Single swaps in a minibinder against a DUF1653 domain-containing protein

The starting design is an 83-residue minibinder that rests its third and fourth helices on the strands and loops of its target, a DUF1653 domain-containing protein from Candidatus Woesebacteria. All structures and binding outcomes described here are computed, not measured.

Target sequence: MDHSTKKLDQQIAQAIQKVDIGGVYYHYKNSEKFYVVESVGFLEATEEVCVVYRALYDKGIVWVRTLENFIEKIGDTSRFVKVS

Starting binder sequence: QEELSEDQRRIEKKLDKLMELAKEGASEEEIDELIDEVVEIIKQSDFQKDIIFAFDYLQEKYGDDEELEKLMQKLFKKILKKL

Folding the sequences together gives this model.
Amino acid sequence: MDHSTKKLDQQIAQAIQKVDIGGVYYHYKNSEKFYVVESVGFLEATEEVCVVYRALYDKGIVWVRTLENFIEKIGDTSRFVKVS
Amino acid sequence: QEELSEDQRRIEKKLDKLMELAKEGASEEEIDELIDEVVEIIKQSDFQKDIIFAFDYLQEKYGDDEELEKLMQKLFKKILKKL
Repeated sequence: MDHSTKKLDQQIAQAIQKVDIGGVYYHYKNSEKFYVVESVGFLEATEEVCVVYRALYDKGIVWVRTLENFIEKIGDTSRFVKVS
Repeated sequence: QEELSEDQRRIEKKLDKLMELAKEGASEEEIDELIDEVVEIIKQSDFQKDIIFAFDYLQEKYGDDEELEKLMQKLFKKILKKL
């Protein structure tokens, strides 16, 4: 409880090394639907690092996943694949 | 009172031209050249802000017409694939 701010800053720094804020990605199950990562932050109740991303199709819904879930490897691919 | 950036104004004009060319049946080469211009503006600017701006602009202007919405989604997908 005493060092939470410094720990949170380190977690954000590590998160932006793993996911590009402003990057465009697709979900591995549908390469025709794209998302942009808007920010990285914390779920307040649990202090889990989360990725906030927005669909670039239909109504542009904003989604949230934990960092670990967003970057998770699924076999030979990642759950979200960066468009490059 | 929110002012558009110079890059956002350029993006608006090029997106409208893209929609016009596509509606008139312009060649894929003509469309791809203009898409490349939009892509370059986005890459050289505030990348996140301008992608969202482009999406919101297209949805606001063309999203209520079913045929235009399909066309804009096709064109925007081409932009995204080149980023």

From helix 3, the binder's Phe47 lies on target Gly22 and Val24, Gln48 and Ile52 meet target Glu38, and Ile51 and Phe55 cover target Leu56. From helix 4, Leu80 sits on target Val24, Phe34 and Leu56, while Lys77 and Lys81 pair with target Glu32. Each candidate makes one swap in the baseline, the best design so far.

The first candidate has histidine in place of Phe55, which lies against target Leu56, Tyr57 and Gly60. The model estimates that this swap boosts binding, and it joins the baseline. His55 still touches Leu56 and Tyr57 and now hydrogen bonds to the target backbone at Tyr57 and Asp58. Nearby contacts shift, and the salt bridge from binder Asp56 to target Arg54 disappears. A ring with polar nitrogens probably suits this loop's exposed backbone.

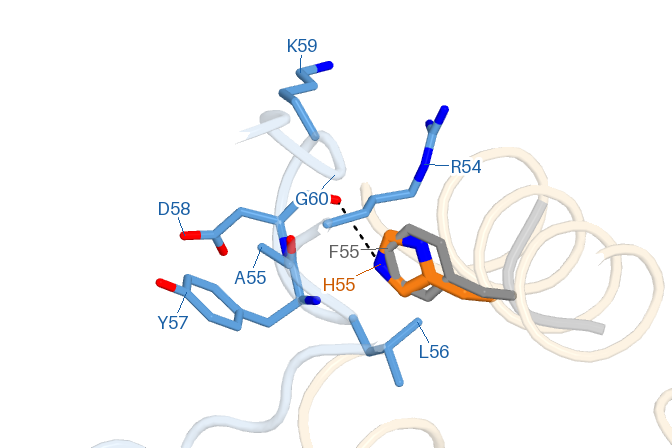
Histidine in place of Phe55 beside target Leu56, Tyr57 and Asp58, with the old side chain gray, the new one orange and target residues blue. Only one of the repeated predictions is pictured each time, with dashes for its possible hydrogen bonds; the text counts only contacts that most of the models share.

Next comes serine in place of Leu83, the binder's terminal residue, which has no steady contact with the target. With serine in place, predicted binding falls sharply. The model cannot settle on a complex. Lost contacts do not explain this, though leucine may support the end of helix 4.

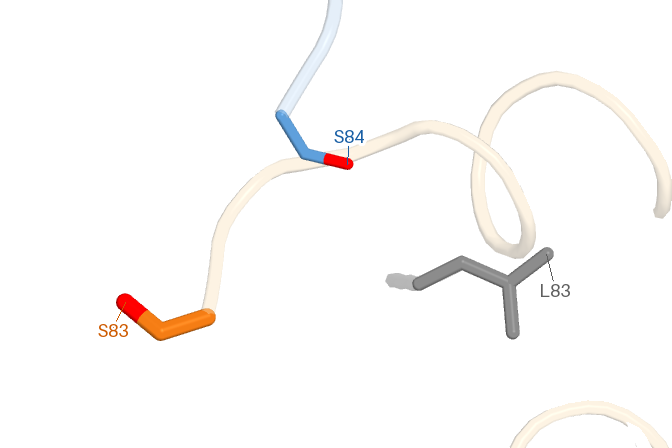
Serine in place of Leu83, overlaid on the baseline's pose near target Ser84.

Another candidate puts phenylalanine in place of the same Leu83. What this swap does in the model is reduce binding. The binder's placement is again uncertain. The smaller penalty hints that hydrophobic bulk helps here, with leucine's shape fitting best.

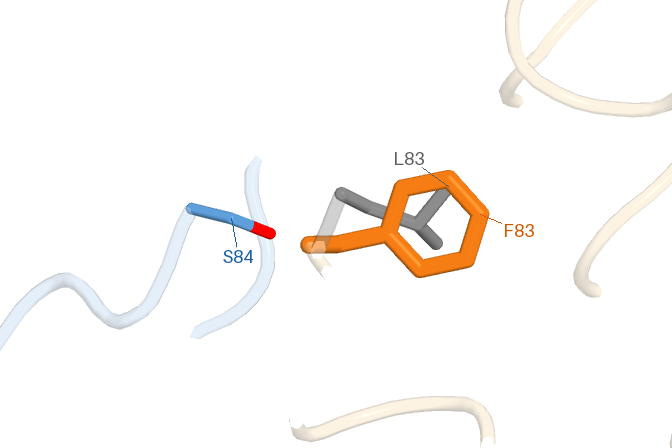
Phenylalanine in place of Leu83 near target Ser84.

On helix 3, tryptophan is tried in place of Ile51, which touches target Leu56. Carrying tryptophan, the binder is predicted to be greatly impaired in binding relative to the baseline. No reliable arrangement emerges, perhaps because the indole is too large for the space between helix and target.

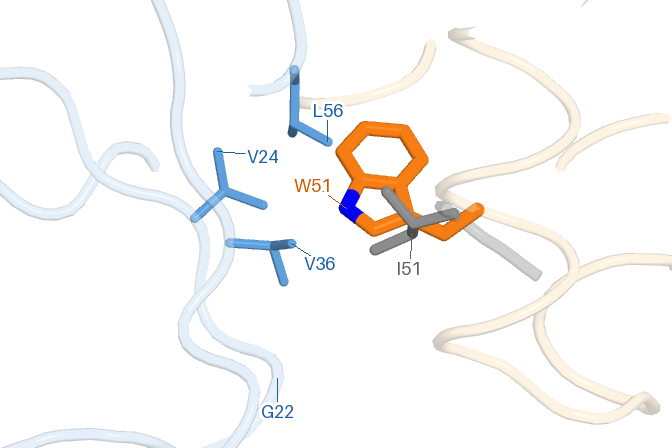
Tryptophan in place of Ile51, with target Gly22, Val24, Val36 and Leu56.

The following swap is asparagine in place of Gln48, which touches target Gly22 and Glu38 and hydrogen bonds to the backbone of Val37 and Glu38. With asparagine, the binder likely ranks below the baseline. Its position on the target is unresolved. The shorter amide may fall short of the strand while offering little nonpolar surface in return.

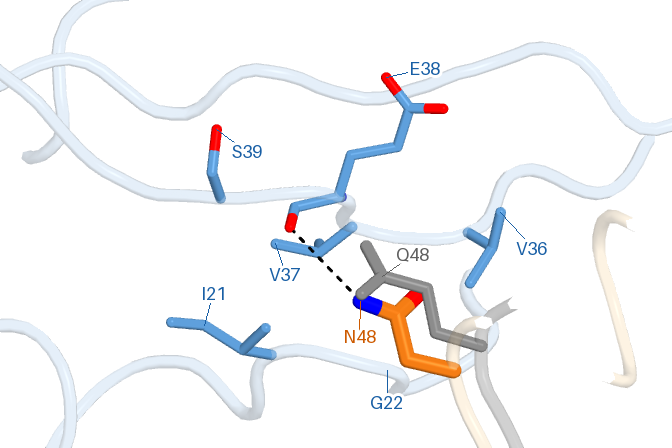
Asparagine in place of Gln48, with target Gly22, Val37 and Glu38.

On helix 4, phenylalanine goes in place of Leu80, which in this baseline rests on target Phe34 and Leu56. With phenylalanine, the computed affinity for the target falls. The model gives no dependable pose, and a rigid ring may fit this hydrophobic patch poorly.

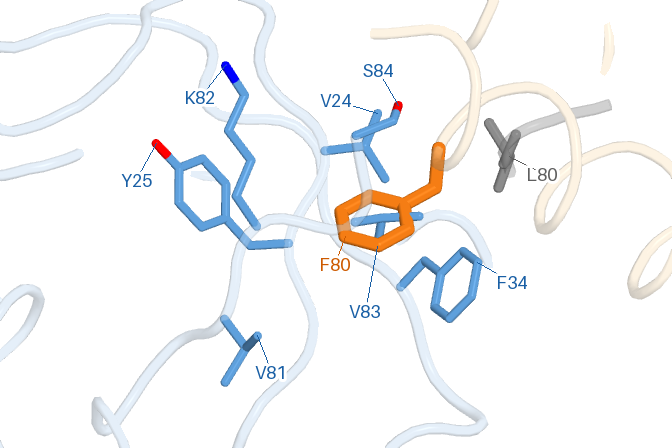
Phenylalanine in place of Leu80, overlaid on the baseline's pose near target Val24 and Phe34.

A further candidate has glutamate in place of Asp64, a binder loop residue with no regular target contact. The model estimates that binding is essentially unchanged, and the baseline keeps aspartate. Glu64 also stays clear of the target, so the same charge on a longer side chain presumably matters little.

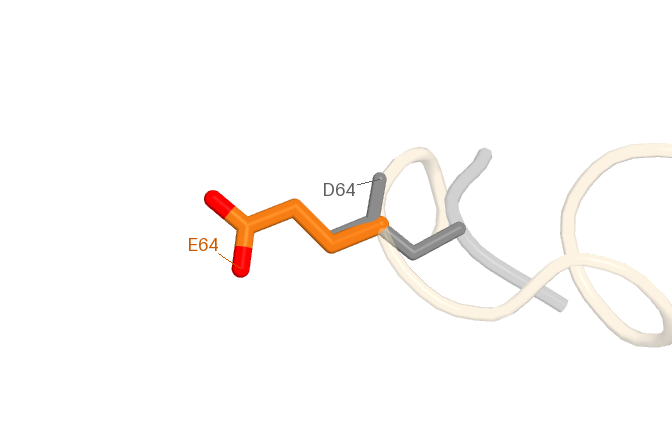
Glutamate in place of Asp64, with no target residue close enough to draw.

Leucine is then tried in place of Gln48, whose amide bonds to the target backbone at Val37 and Glu38. With leucine in place, predicted binding rises, and the swap is carried forward alongside His55. Leu48 gives up those hydrogen bonds and lies against target Val36 and Glu38. Covering the nonpolar Val36 apparently outweighs the polar contacts, which water can also supply.

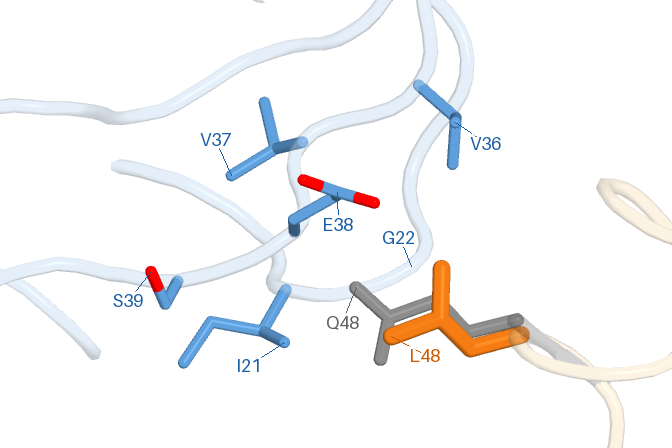
Leucine in place of Gln48, with target Val36, Val37 and Glu38.

The next candidate has methionine in place of Leu80, which now touches target Val24, Phe34 and Leu56. What methionine does, by prediction, is reduce binding markedly. Met80 meets the same residues, and binder Phe76 closes onto target Leu56, so the contacts do not account for the loss. A flexible, unbranched chain may fill the site less snugly.

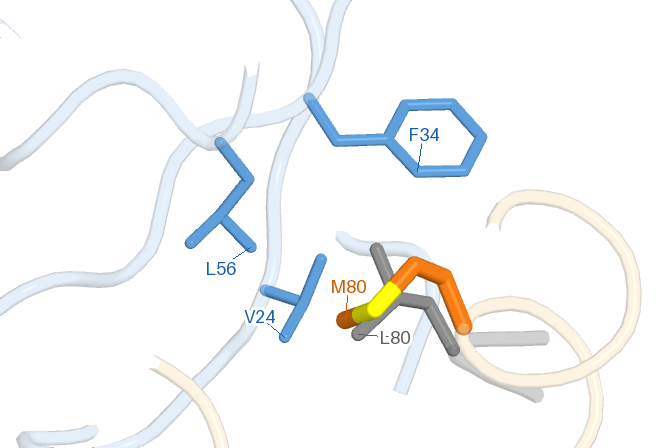
Methionine in place of Leu80, with target Val24, Phe34 and Leu56.

One helical turn away, tyrosine goes in place of Phe76, which only grazes target Leu56. Carrying tyrosine, the binder is much impaired in modelled binding compared with the baseline. No convincing complex forms. The added hydroxyl may land in tight, nonpolar surroundings without a hydrogen-bond partner.

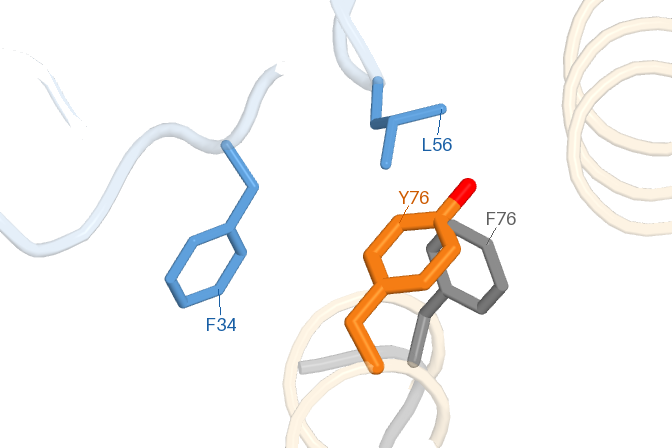
Tyrosine in place of Phe76, with target Phe34 and Leu56.

Back on helix 3, proline is put in place of His55, which touches target Leu56 and Tyr57 and hydrogen bonds to the backbone from Leu56 to Asp58. With proline, the binder likely ranks far below the baseline. The model cannot place it with confidence. Proline cannot reproduce the ring's hydrogen bonds and probably distorts the helix as well.

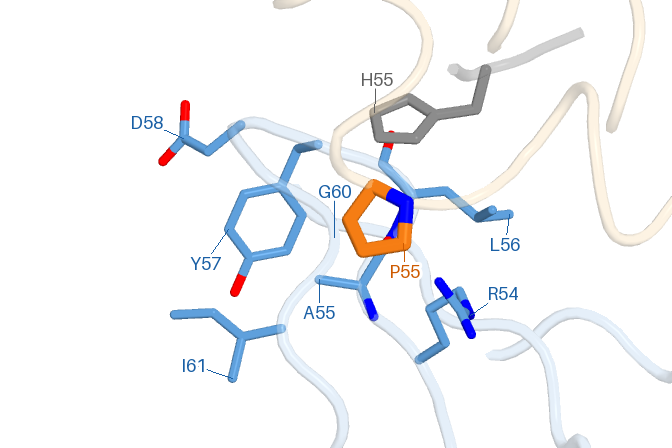
Proline in place of His55, overlaid on the baseline's pose near target Leu56, Tyr57 and Asp58.

Another swap is serine in place of the binder's Lys81, which now lies along target Phe34 and Val83. With serine, the predicted affinity falls. Ser81 leaves Phe34 and merely brushes target Val83 and Ser84. Lysine's long hydrocarbon stem seems to provide cover that a short polar residue cannot.

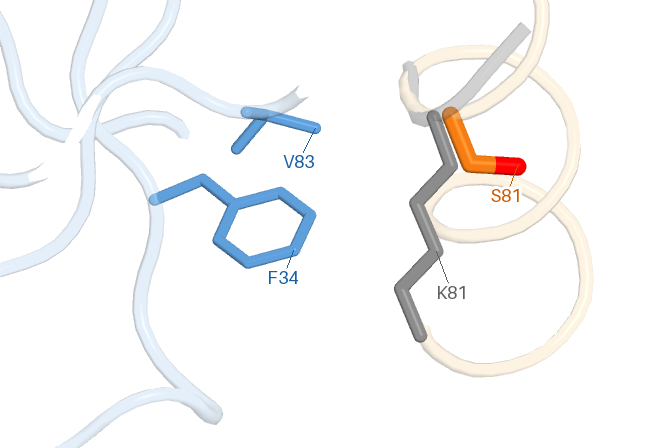
Serine in place of Lys81, with target Phe34 and Val83.

Asparagine is next tried in place of Leu75, a helix 4 residue that makes no lasting contact with the target. The model estimates that this swap boosts binding, and the baseline takes it on with Leu48 and His55. Asn75 does not engage the target either, but binder Gln73 gains a hydrogen bond to the backbone of target Leu56. The effect is presumably indirect, perhaps a small adjustment in how helix 4 sits.

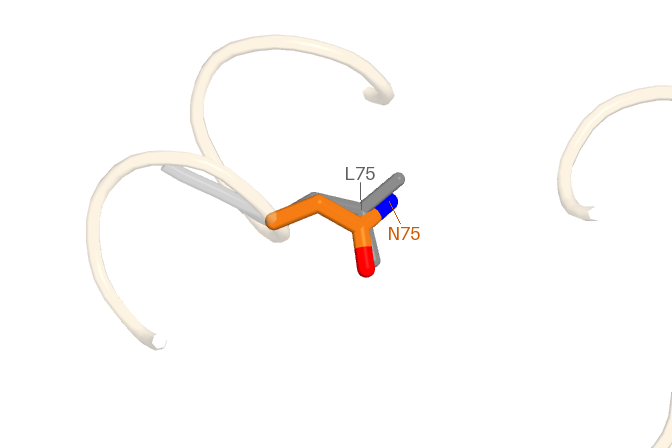
Asparagine in place of Leu75, with no target residue close enough to draw.

The following candidate has alanine in place of Lys77, which forms a salt bridge with target Glu32, hydrogen bonds to its backbone and touches target Phe34. With alanine in place, computed binding falls. Ala77 keeps only the Phe34 contact, and binder Gln73 loses its bond to target Leu56. The long, positively charged side chain likely tethers helix 4 to the acidic loop residue.

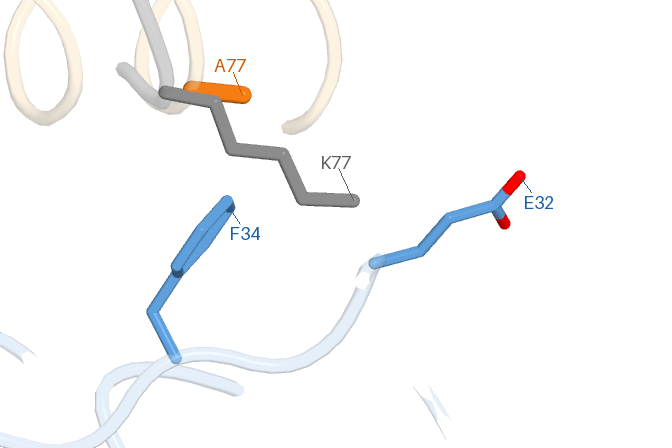
Alanine in place of Lys77, with target Glu32 and Phe34.

Methionine is then put in place of Leu48, which covers target Gly22, Val36 and Glu38. What this swap does in the prediction is reduce binding. Met48 retains Gly22 and Glu38 but leaves Val36, which binder Ile52 now touches. Hydrophobicity alone seems insufficient here, with leucine's branched tip better shaped for Val36.

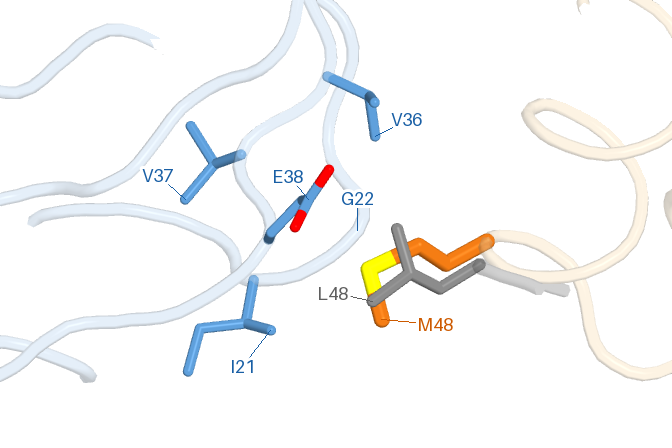
Methionine in place of Leu48, with target Gly22, Val36 and Glu38.

A further candidate has alanine in place of Leu80, which sits on target Val24, Phe34 and Leu56 and bonds through its backbone to target Ser84. Carrying alanine, the binder is predicted to be severely impaired relative to the baseline. Ala80 reaches only Phe34. Binder Gln73 loses its hydrogen bond, and His55 trades a backbone bond at target Asp58 for one at Leu56. A methyl group probably leaves the hydrophobic patch underfilled.

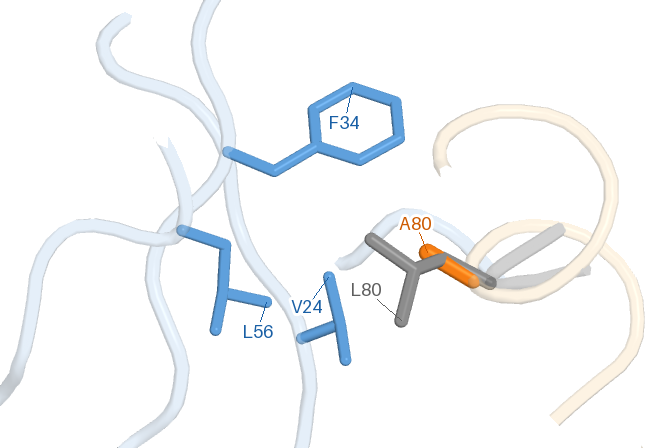
Alanine in place of Leu80, with target Val24, Phe34 and Leu56.

The best design overall combines histidine in place of Phe55, leucine in place of Gln48 and asparagine in place of Leu75. It is predicted to bind far better than the starting design, and its interface is modelled with confidence.

Final binder sequence: QEELSEDQRRIEKKLDKLMELAKEGASEEEIDELIDEVVEIIKQSDFLKDIIFAHDYLQEKYGDDEELEKLMQKNFKKILKKL

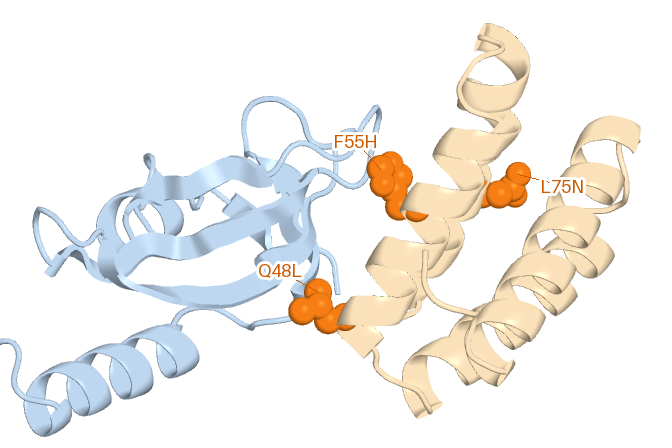
The final complex, with the target pale blue, the binder pale orange and the side chains that differ from the start as orange spheres.

Against this target, the predictions favor closely fitted aliphatic side chains over the hydrophobic surface. Leucine at binder position 80 covers target Val24, Phe34 and Leu56, where smaller, aromatic and unbranched alternatives all fare worse. Leucine at 48 suits target Val36 better than glutamine or methionine does, and isoleucine at 51 is preferred to tryptophan beside target Leu56.

Around that surface, the predictions favor histidine at binder position 55 for the target backbone at Tyr57 and Asp58, lysine at 77 for target Glu32, and lysine at 81 to lie along target Phe34 and Val83. They also favor Asn75 and Leu83 in the binder, although neither touches the target steadily. The changes they advise against are proline at 55, extra bulk at 51, a hydroxyl on Phe76, and shortening the side chains at 77, 80, 81 or 83.